Interviewer: The target is a nucleotide-binding domain containing protein from Ferroplasma sp.: MISIVVGSMTEITEKQIMYVQKSIANNRKSSKNTVVLYYLRDMHFNRIKNKNFLREISISDTLIMSGGETAYSLLDASGFDYLISGEQIMPLISTGIISGGLFNGLHYIIKGGSIGEIDIYEKMIEYAAENFGTG

The starting antibody Fv, numbered sequentially along its heavy (H:) and light (L:) chains, is: VH: EVHLVESGGGLVQPGRSLRLSCAASGFTIDDYEMHWVRQAPGKGLEWVSDISAGGDETGYADSVKGRFTVSRDNAKNSLYLQMNSLRGEDTAIYYCAKNIGSGWGVIPSGMDVWGQGTTVTVSS VL: DIQMTQSPILLSASVGDRVTITCRASQSVIGALNWYQQRTNGSPRLLIYAIIFRQSGVPSRFSGSGSGTDFTLTINSLQPDDEADYYCQQSNIDFGWTFGAGTRLEIK

Backbone model:
């Protein structure tokens, strides 16, 4: 299971969402990884303090987090100790394994920097599916 | 085989209360957002309420806010709708439905399993 | 609140025809538009999710398209079992869940 967490609806474009939807449909058809997109905040809620939200994220195999502030806010809420660094697969996109807390043992991909290209989430999903395996 | 079965419909007078149940079989509702959708006689579908997989986020259509309460009991694999202060315009077939996901996720979403419905008639 | 306008309200067509049902949202709907079929005396059935993707078991003659505010369900090579009511539905996180008023498809 691949979980994508973005800070809010304003931090991902409609075109990027369309590419994520294509990846979701392809993975459902091929019986590969389940892919789910989450917002950390909506207009009415900040979900980072909700234990049920964090528990749902914790059942993932790979956690893709967009934005450094979003990533560290989510990791802090999970009670993590440190990240075990893997490779950097593109500029400002780092990978590794989460150590400690609720997300212990999850693979991570952290996208830093700006909004990025329209297919950036599709590329991260493909990398995770090819390199981190599925449950 | 996955199934949703609604029950608890009937004839009630305006201002009274009714409680609907929806029992799931062939899957557990634990991981899924659940919905109530209604259809008045000869009319289209109207979303009524949803509840997240954990039961801690709920939503209501404006037409039922303050009168209806959705709940779930995951141990009994069941969804409920408490309907208070019923009005004539609440007369409908009430369906329960399962979302593809938990309700926490934005994508994918959609009601992929539906029950056969239970009829509520609110009449003097 | 978001409003979903379907057209036509009633559509009559013959087996083998290609038909198109449209759905217009009062505001932009990003990624969360679904289509449902409801046969007479039946429960609703999910056909299309996320604008373009067929649900498992839905024949390939059903397709979805559109973006922003304008969406289309297309049925190619109409079959007798396609006689039903069709509903679009948005599930955008900011707008809640809203169905269109429906389109009745009659087969002659």
């Amino acid at each position: 299971m691949i979980s994508i967490v973005v800070g809010s609806m304003t931090e991902i474009t409609e075109k990027q969402i369309m590419y994520v939807q294509k990846s979701i449909a392809n993975n459902r058809k091929s019986s590969k990884n389940t892919v789910v997109l989450y917002y950390l905040r909506d207009m009415h809620f900040n979900r980072i303090k909700n234990k049920n939200f964090l528990r749902e994220i914790s059942i993932s195999d790979t956690l893709i987090m967009s934005g450094g502030e979003t990533a560290y806010s989510l990791l802090d809420a999970s009670g993590f100790d440190y990240l075990i660094s893997g490779e950097q697969i593109m500029p400002l996109i780092s990978t590794g394994i989460i150590s400690g807390g609720l997300f212990n043992g999850l693979h991570y991909i952290i996208k830093g920097g700006s909004i990025g290209e329209i297919d950036i989430y599709e590329k991260m999903i493909e990398y995770a599916a090819e390199n981190f395996g599925t449950g | 085989e996955v199934h949703l079965v609604e029950s608890g419909g009937g004839l009630v007078q305006p201002g009274r209360s009714l409680r609907l149940s929806c029992a799931a079989s062939g899957f557990t509702i634990d991981d899924y957002e659940m919905h109530w959708v209604r259809q008045a006689p000869g009319k289209g579908l109207e979303w009524v309420s949803d509840i997240s997989a954990g039961g801690d986020e709920t939503g209501y259509a404006d037409s039922v806010k303050g009168r209806f309460t959705v709940s779930r009991d995951n141990a009994k694999n069941s969804l409920y709708l408490q309907m208070n202060s019923l009005r004539g315009e609440d007369t409908a077939i009430y369906y329960c439905a399962k979302n593809i996901g938990s309700g926490w996720g934005v994508i994918p979403s959609g009601m992929d399993v539906w029950g056969q419905g239970t009829t509520v008639t609110v009449s003097s | 609140d978001i409003q979903m306008t379907q057209s036509p309200i009633l559509l009559s067509a013959s087996v083998g025809d290609r038909v198109t049902i449209t759905c217009r949202a009062s505001q932009s709907v990003i990624g969360a538009l679904n289509w449902y079929q409801q046969r007479t005396n039946g429960s609703p059935r999910l056909l299309i999710y996320a604008i373009i993707f067929r649900q498992s078991g839905v024949p390939s003659r059903f397709s979805g398209s559109g973006s922003g505010t304008d969406f289309t369900l297309t049925i190619n090579s109409l079959q007798p079992d396609d006689e039903a009511d069709y509903y679009c539905q948005q599930s955008n996180i900011d707008f809640g869940w809203t169905f269109g008023a429906g389109t009745r498809l009659e087969i002659k």

Structures and binding effects here are model predictions, so experiments might tell a different story.

What does valine in place of L:Tyr49 do in the first round?

Designer: The variant is expected to be a weaker binder. This framework tyrosine hydrogen-bonds to the target's Arg28, which valine's short, nonpolar side chain cannot do. That loss may matter, though the variant has no reliable placement on the target to confirm it.

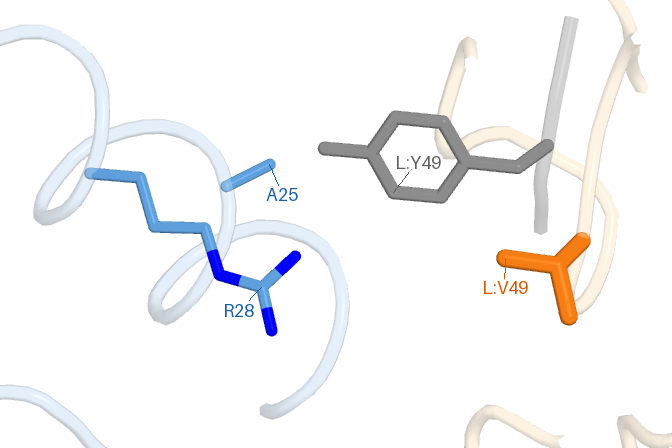
Valine in place of L:Tyr49 near Ala25 and Arg28, with the old side chain gray, the new one orange and target residues blue. Only one of the repeated predictions is pictured each time, with dashes for its possible hydrogen bonds; the text counts only contacts that most of the models share.

Interviewer: And glutamine in place of L:Gly31?

Designer: Again, a weaker binder is expected. This CDR-L1 glycine hydrogen-bonds through its backbone to the target's Gln21. The variant's position is uncertain, but so close an approach may leave little room for a side chain.

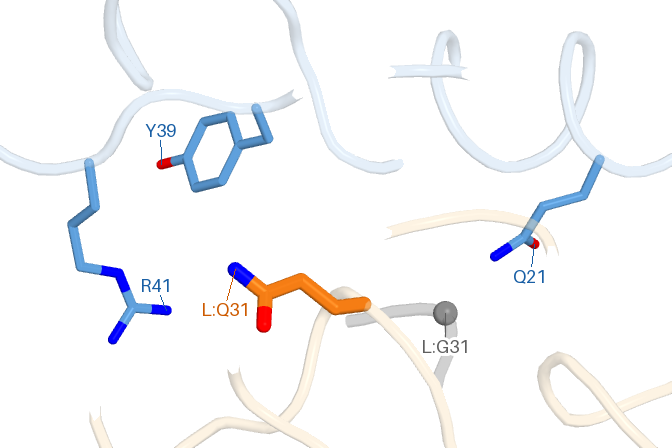
Glutamine in place of L:Gly31, with target Gln21, Tyr39 and Arg41.

Interviewer: What about isoleucine in place of L:Ala50?

Designer: That is also expected to be a weaker binder. The CDR-L2 alanine rests against the target's Gln21, and a branched side chain could crowd it. This is only an inference, since the modelled complex is unreliable.

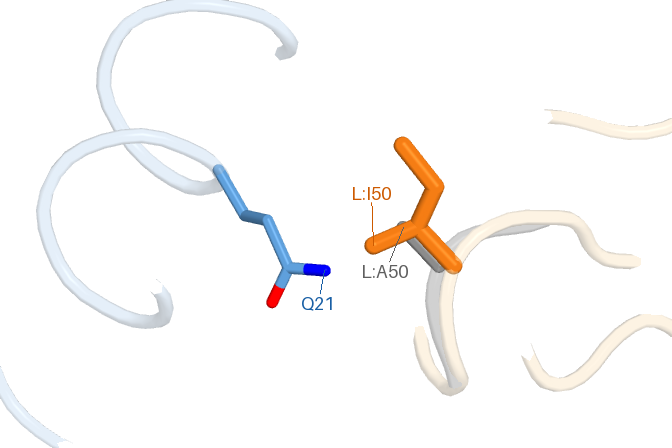
Isoleucine in place of L:Ala50 near target Gln21, with the variant overlaid on the parent's pose.

Interviewer: How does arginine in place of H:Ser102 fare?

Designer: We expect a weaker binder, and the parent sequence is still the starting one. The CDR-H3 serine hydrogen-bonds to the target's Glu56. Arginine offers a complementary charge, yet no convincing arrangement emerges; perhaps it is too long for a spot that serine already reaches.

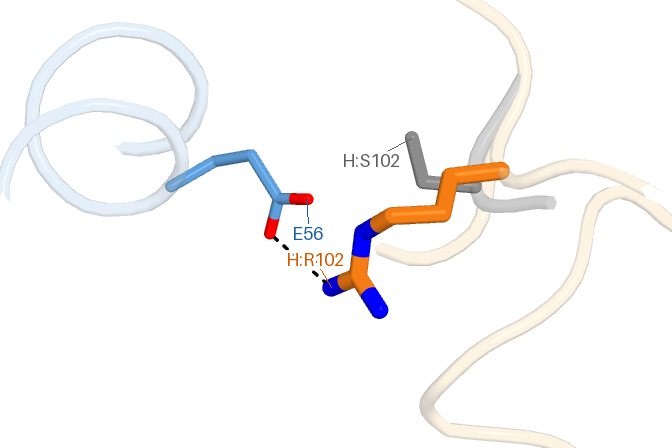
Arginine in place of H:Ser102, with target Glu56.

Interviewer: The next round combines tyrosine in place of H:Trp104, leucine in place of H:Ile107 and tyrosine in place of L:Phe95. What happens?

Designer: This is expected to be a much stronger binder, and it becomes the parent sequence. The CDR-H3 tryptophan lies against the target's Tyr38, Arg47, Asn50, Phe53 and Glu56. The smaller tyrosine keeps Tyr38 and Phe53 and makes a backbone hydrogen bond to Arg47. H:Leu107 retains the backbone pairing and contact with target Leu37, trading Gln21 and Ile24 for Tyr39. In CDR-L3, L:Tyr95 just grazes target Arg41 and Asp42, where phenylalanine has no lasting contact.

Nearby, H:Gly105 gains a backbone bond with target Tyr39, while H:Val106 loses one with Leu37. The loop may sit better along the target's strand, but no single replacement can take the credit.

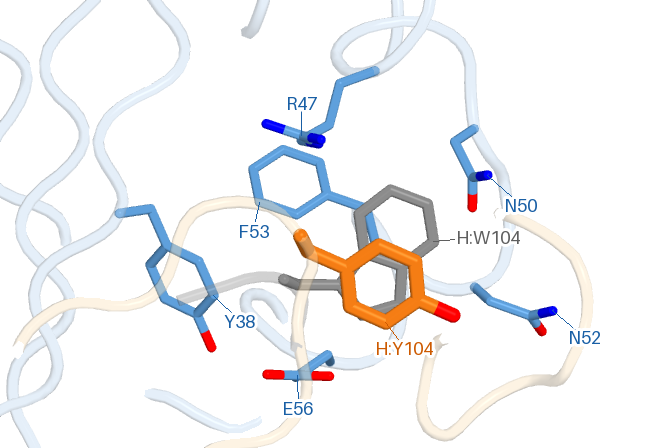
Tyrosine in place of H:Trp104, with target Tyr38, Arg47, Asn50, Asn52, Phe53 and Glu56.

Interviewer: What follows from tyrosine in place of H:Asp56, with glutamate in place of both L:Tyr49 and L:Ala50?

Designer: A much weaker binder is expected. The CDR-H2 aspartate hydrogen-bonds to the target's Asn50 and Asn52, which a bulky ring may struggle to reproduce. The two light-chain residues contribute little contact in this parent, and the glutamates put two negative charges side by side. With no dependable model of the complex, the effects cannot be separated.

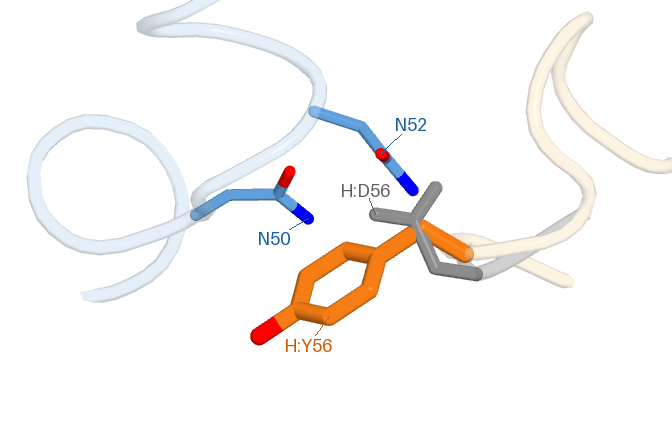
Tyrosine in place of H:Asp56 near target Asn50 and Asn52, with the variant overlaid on the parent's pose.

Interviewer: And proline in place of H:Ser102, leucine in place of L:Ser28 and glutamate in place of L:Ile93?

Designer: Together they are expected to give a far weaker binder, with no settled position on the target. Proline removes the hydroxyl available to target Glu56 and restricts the backbone. That is one possible cause, since L:Ser28 only brushes target Glu14 and L:Ile93 makes no consistent contact.

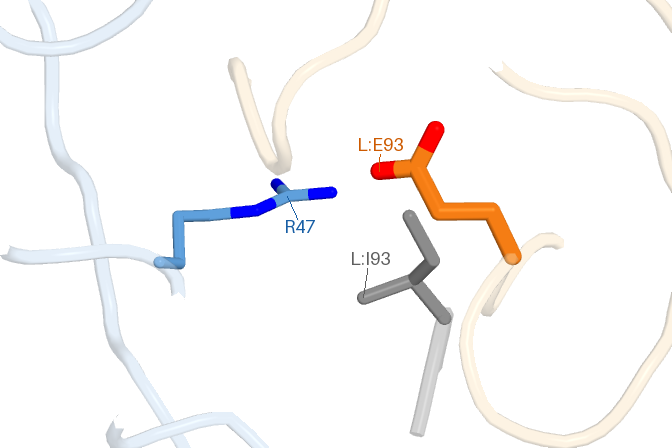
Glutamate in place of L:Ile93, with target Arg47.

Interviewer: What does arginine in place of L:Ile30 do?

Designer: It is expected to make a stronger binder, and is carried forward. The CDR-L1 isoleucine leans on the target's Met9 and Tyr39. Arginine keeps the Met9 contact and adds hydrogen bonds to the backbones of Met9 and Ile12. Its long stem and hydrogen-donating tip probably suit a loop offering both a nonpolar side chain and backbone carbonyls. Elsewhere, H:Glu57 gains contacts with target Phe45 and Asn50, while H:Tyr104 loses its bond to Arg47.

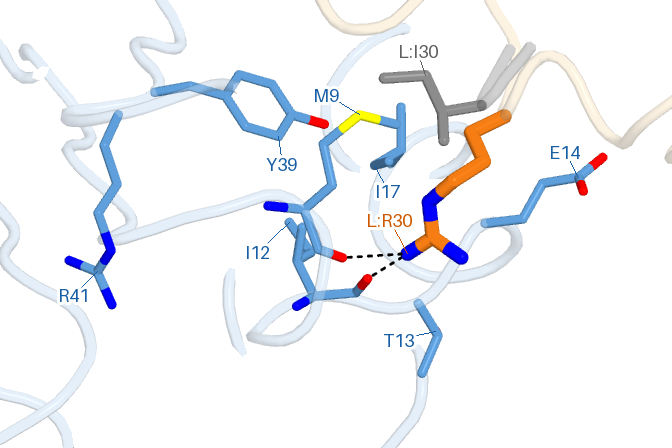
Arginine in place of L:Ile30, with target residues including Met9, Ile12, Glu14 and Tyr39.

Interviewer: How about serine in place of L:Asn92?

Designer: The expectation is a weaker binder. Neither side chain holds on to the target, but L:Arg30 loses both hydrogen bonds to the target's backbone and rests against Tyr39. The CDR-L3 asparagine may therefore help position the arginine.

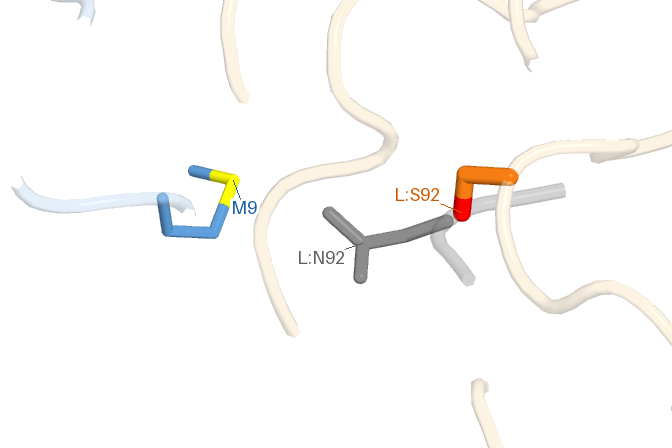
Serine in place of L:Asn92, with target Met9.

Interviewer: And phenylalanine in place of L:Ile93?

Designer: That one is expected to be a much weaker binder. In this parent the isoleucine touches the target's Tyr39, whereas phenylalanine only skims Arg41. H:Glu57 also loses target Phe45 and H:Pro108 loses Ile24, although H:Tyr104 regains Arg47. The larger ring may disturb the neighboring loops.

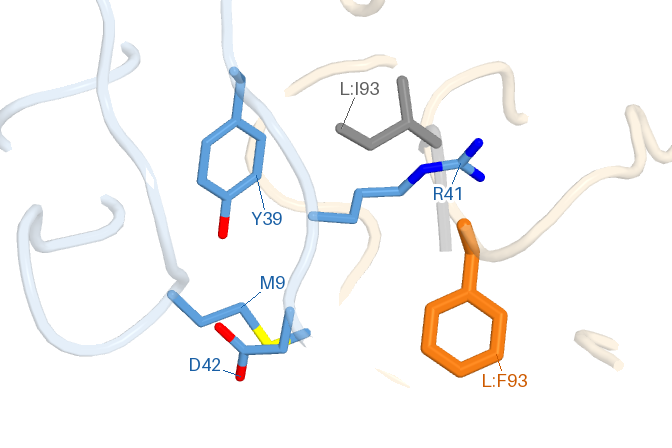
Phenylalanine in place of L:Ile93, with target Met9, Tyr39, Arg41 and Asp42.

Interviewer: This round has phenylalanine in place of H:Glu57, threonine in place of L:Gly31 and valine in place of L:Ile52. What is the result?

Designer: A far weaker binder is expected. On the target, the glutamate has a salt bridge to Arg47, a hydrogen bond to Asn50 and contact with Phe45; the isoleucine meets Met18, and the glycine lightly touches the same helix. The antibody shifts, and none of the new residues keeps a stable contact. Losing the salt bridge is a plausible cause, but it is not isolated.

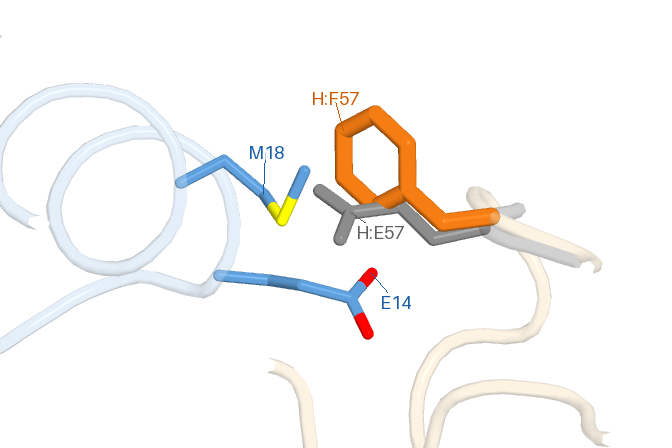
Phenylalanine in place of H:Glu57, with target Glu14 and Met18 drawn and the old binder overlaid on the new pose.

Interviewer: What about aspartate in place of H:Gly105?

Designer: It too is expected to be a much weaker binder. The glycine makes only slight contact with the target's Leu37 and Tyr38. The variant cannot be placed with confidence, but CDR-H3 may need glycine's flexibility or small size beside this strand.

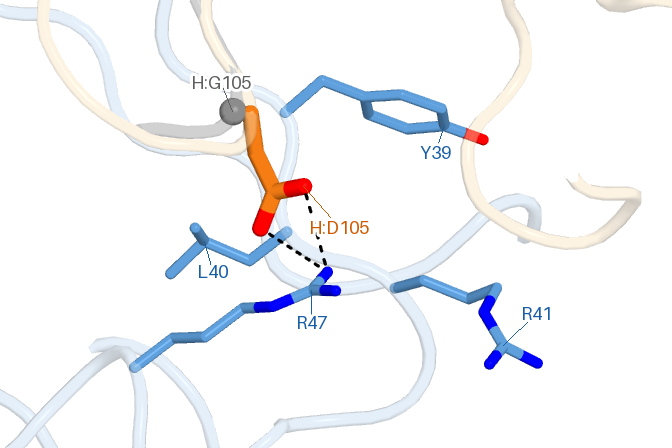
Aspartate in place of H:Gly105, with target Tyr39, Leu40, Arg41 and Arg47.

Interviewer: And leucine in place of L:Ile52?

Designer: This variant is expected to be a stronger binder and becomes the parent sequence. Both side chains sit against the target's Met18, and L:Gly31 recovers its backbone hydrogen bond to Gln21. Leucine branches farther from the backbone, which may let the light chain settle better against this helix.

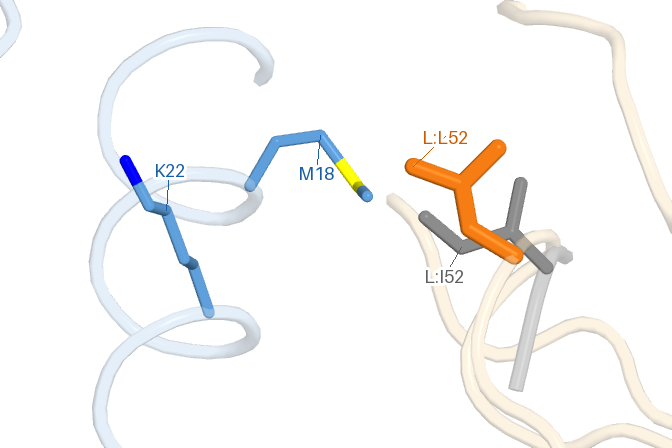
Leucine in place of L:Ile52, with target Met18 and Lys22.

Interviewer: What comes of phenylalanine in place of H:Tyr104, isoleucine in place of H:Val106 and valine in place of L:Ile93?

Designer: We expect a much weaker binder. Phenylalanine keeps the tyrosine's contacts with target Tyr38, Asn52, Phe53 and Glu56, and the backbone bond to Arg47 present in this parent. H:Ile106 pairs with the backbone of target Leu37 as valine does, but loses the packing against it. L:Val93 merely brushes target Phe45, where isoleucine has no regular partner. H:Glu57 also loses target Asn50, and L:Arg30 loses Glu14 and Ile17. These scattered losses do not single out a cause.

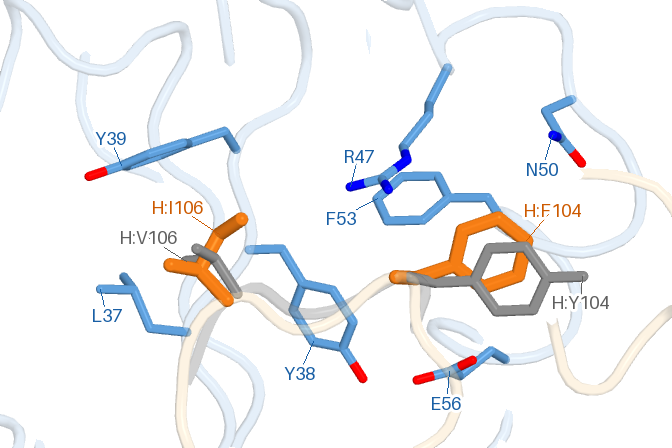
Phenylalanine in place of H:Tyr104 and isoleucine in place of H:Val106, with target residues including Leu37, Tyr38, Tyr39 and Phe53.

Interviewer: And aspartate in place of H:Gly103, leucine in place of H:Val106 and alanine in place of L:Tyr95?

Designer: The combination is expected to be a far weaker binder, and yields no trustworthy complex. The glycine's backbone bonds to target Arg47, the valine lies along Leu37 and Tyr39, and the tyrosine has no persistent contact. Extra bulk could distort CDR-H3, or alanine could remove internal support.

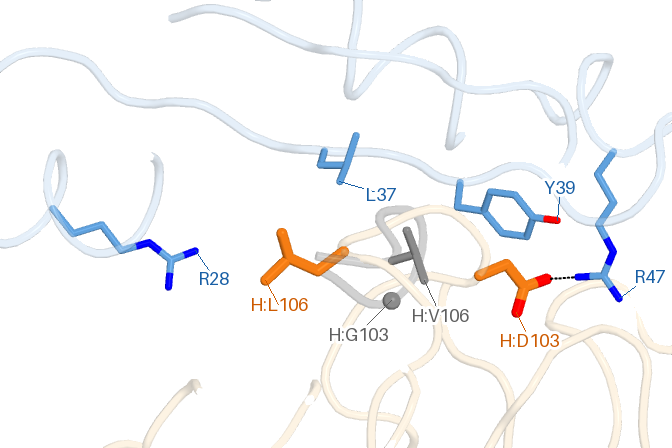
Leucine in place of H:Val106 and aspartate in place of H:Gly103, with target Arg28, Leu37, Tyr39 and Arg47.

Interviewer: What does phenylalanine in place of H:Tyr104 do alone?

Designer: It is enough to give what is expected to be a much weaker binder. Here the ring leaves the tyrosine's site and only grazes target Arg47, while H:Glu57 again loses Asn50. The hydroxyl evidently matters to the prediction, but phenylalanine stays seated in the three-replacement variant, so the contacts do not fully explain why.

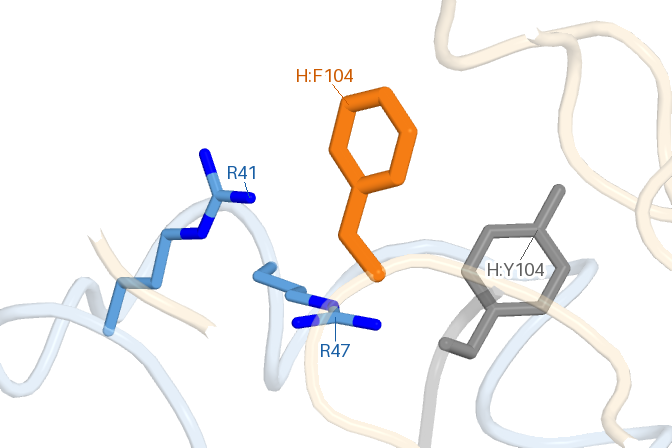
Phenylalanine in place of H:Tyr104 near target Arg41 and Arg47, with the old binder overlaid on the new pose.

Interviewer: And isoleucine in place of H:Val106 alone?

Designer: A weaker binder is expected. The backbone pairing with target Leu37 and the Tyr39 contact survive, but the packing against Leu37 again disappears. Even one extra carbon seems to spoil the fit.

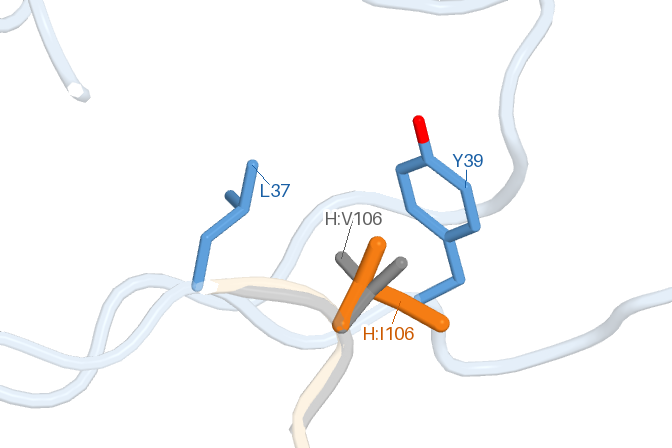
Isoleucine in place of H:Val106, with target Leu37 and Tyr39.

Interviewer: Which design comes out best overall?

Designer: The one carrying H:Tyr104, H:Leu107, L:Arg30, L:Leu52 and L:Tyr95. It has a confidently modelled interface and is expected to be a much stronger binder than the start. Its sequence is: VH: EVHLVESGGGLVQPGRSLRLSCAASGFTIDDYEMHWVRQAPGKGLEWVSDISAGGDETGYADSVKGRFTVSRDNAKNSLYLQMNSLRGEDTAIYYCAKNIGSGYGVLPSGMDVWGQGTTVTVSS VL: DIQMTQSPILLSASVGDRVTITCRASQSVRGALNWYQQRTNGSPRLLIYAILFRQSGVPSRFSGSGSGTDFTLTINSLQPDDEADYYCQQSNIDYGWTFGAGTRLEIK

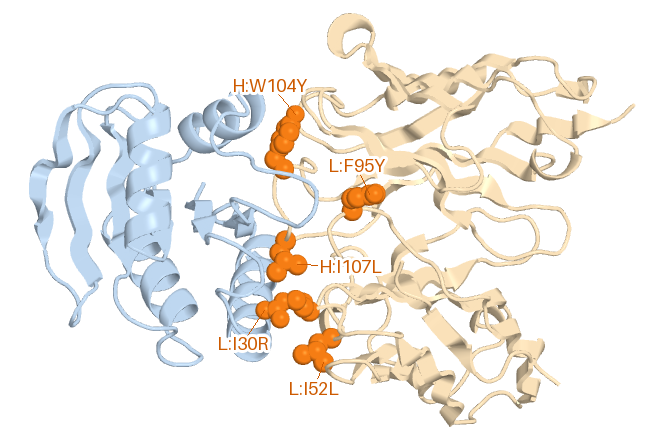
The final complex, with the target pale blue, the binder pale orange and side chains that differ from the start as orange spheres.

Interviewer: What does this target want from a binder?

Designer: The predictions favor a CDR-H3 that pairs backbone to backbone with the target's Leu37, using H:Val106 and H:Leu107, and sets H:Tyr104 against Tyr38 and Phe53. Around it they favor polar partners: H:Ser102 for target Glu56, and acidic H:Asp56 and H:Glu57 for Asn50, Asn52 and Arg47.

On the light chain, they favor L:Arg30 reaching the target's backbone at Met9 and Ile12, L:Leu52 against Met18, L:Tyr49 bonding to Arg28, and small L:Gly31 and L:Ala50 beside Gln21. L:Asn92 and L:Ile93 seem worth keeping despite little direct contact.

They argue against enlarging those small residues, H:Ser102, H:Gly105 or H:Val106, against phenylalanine at L:Ile93, and against removing the hydroxyl of H:Tyr104.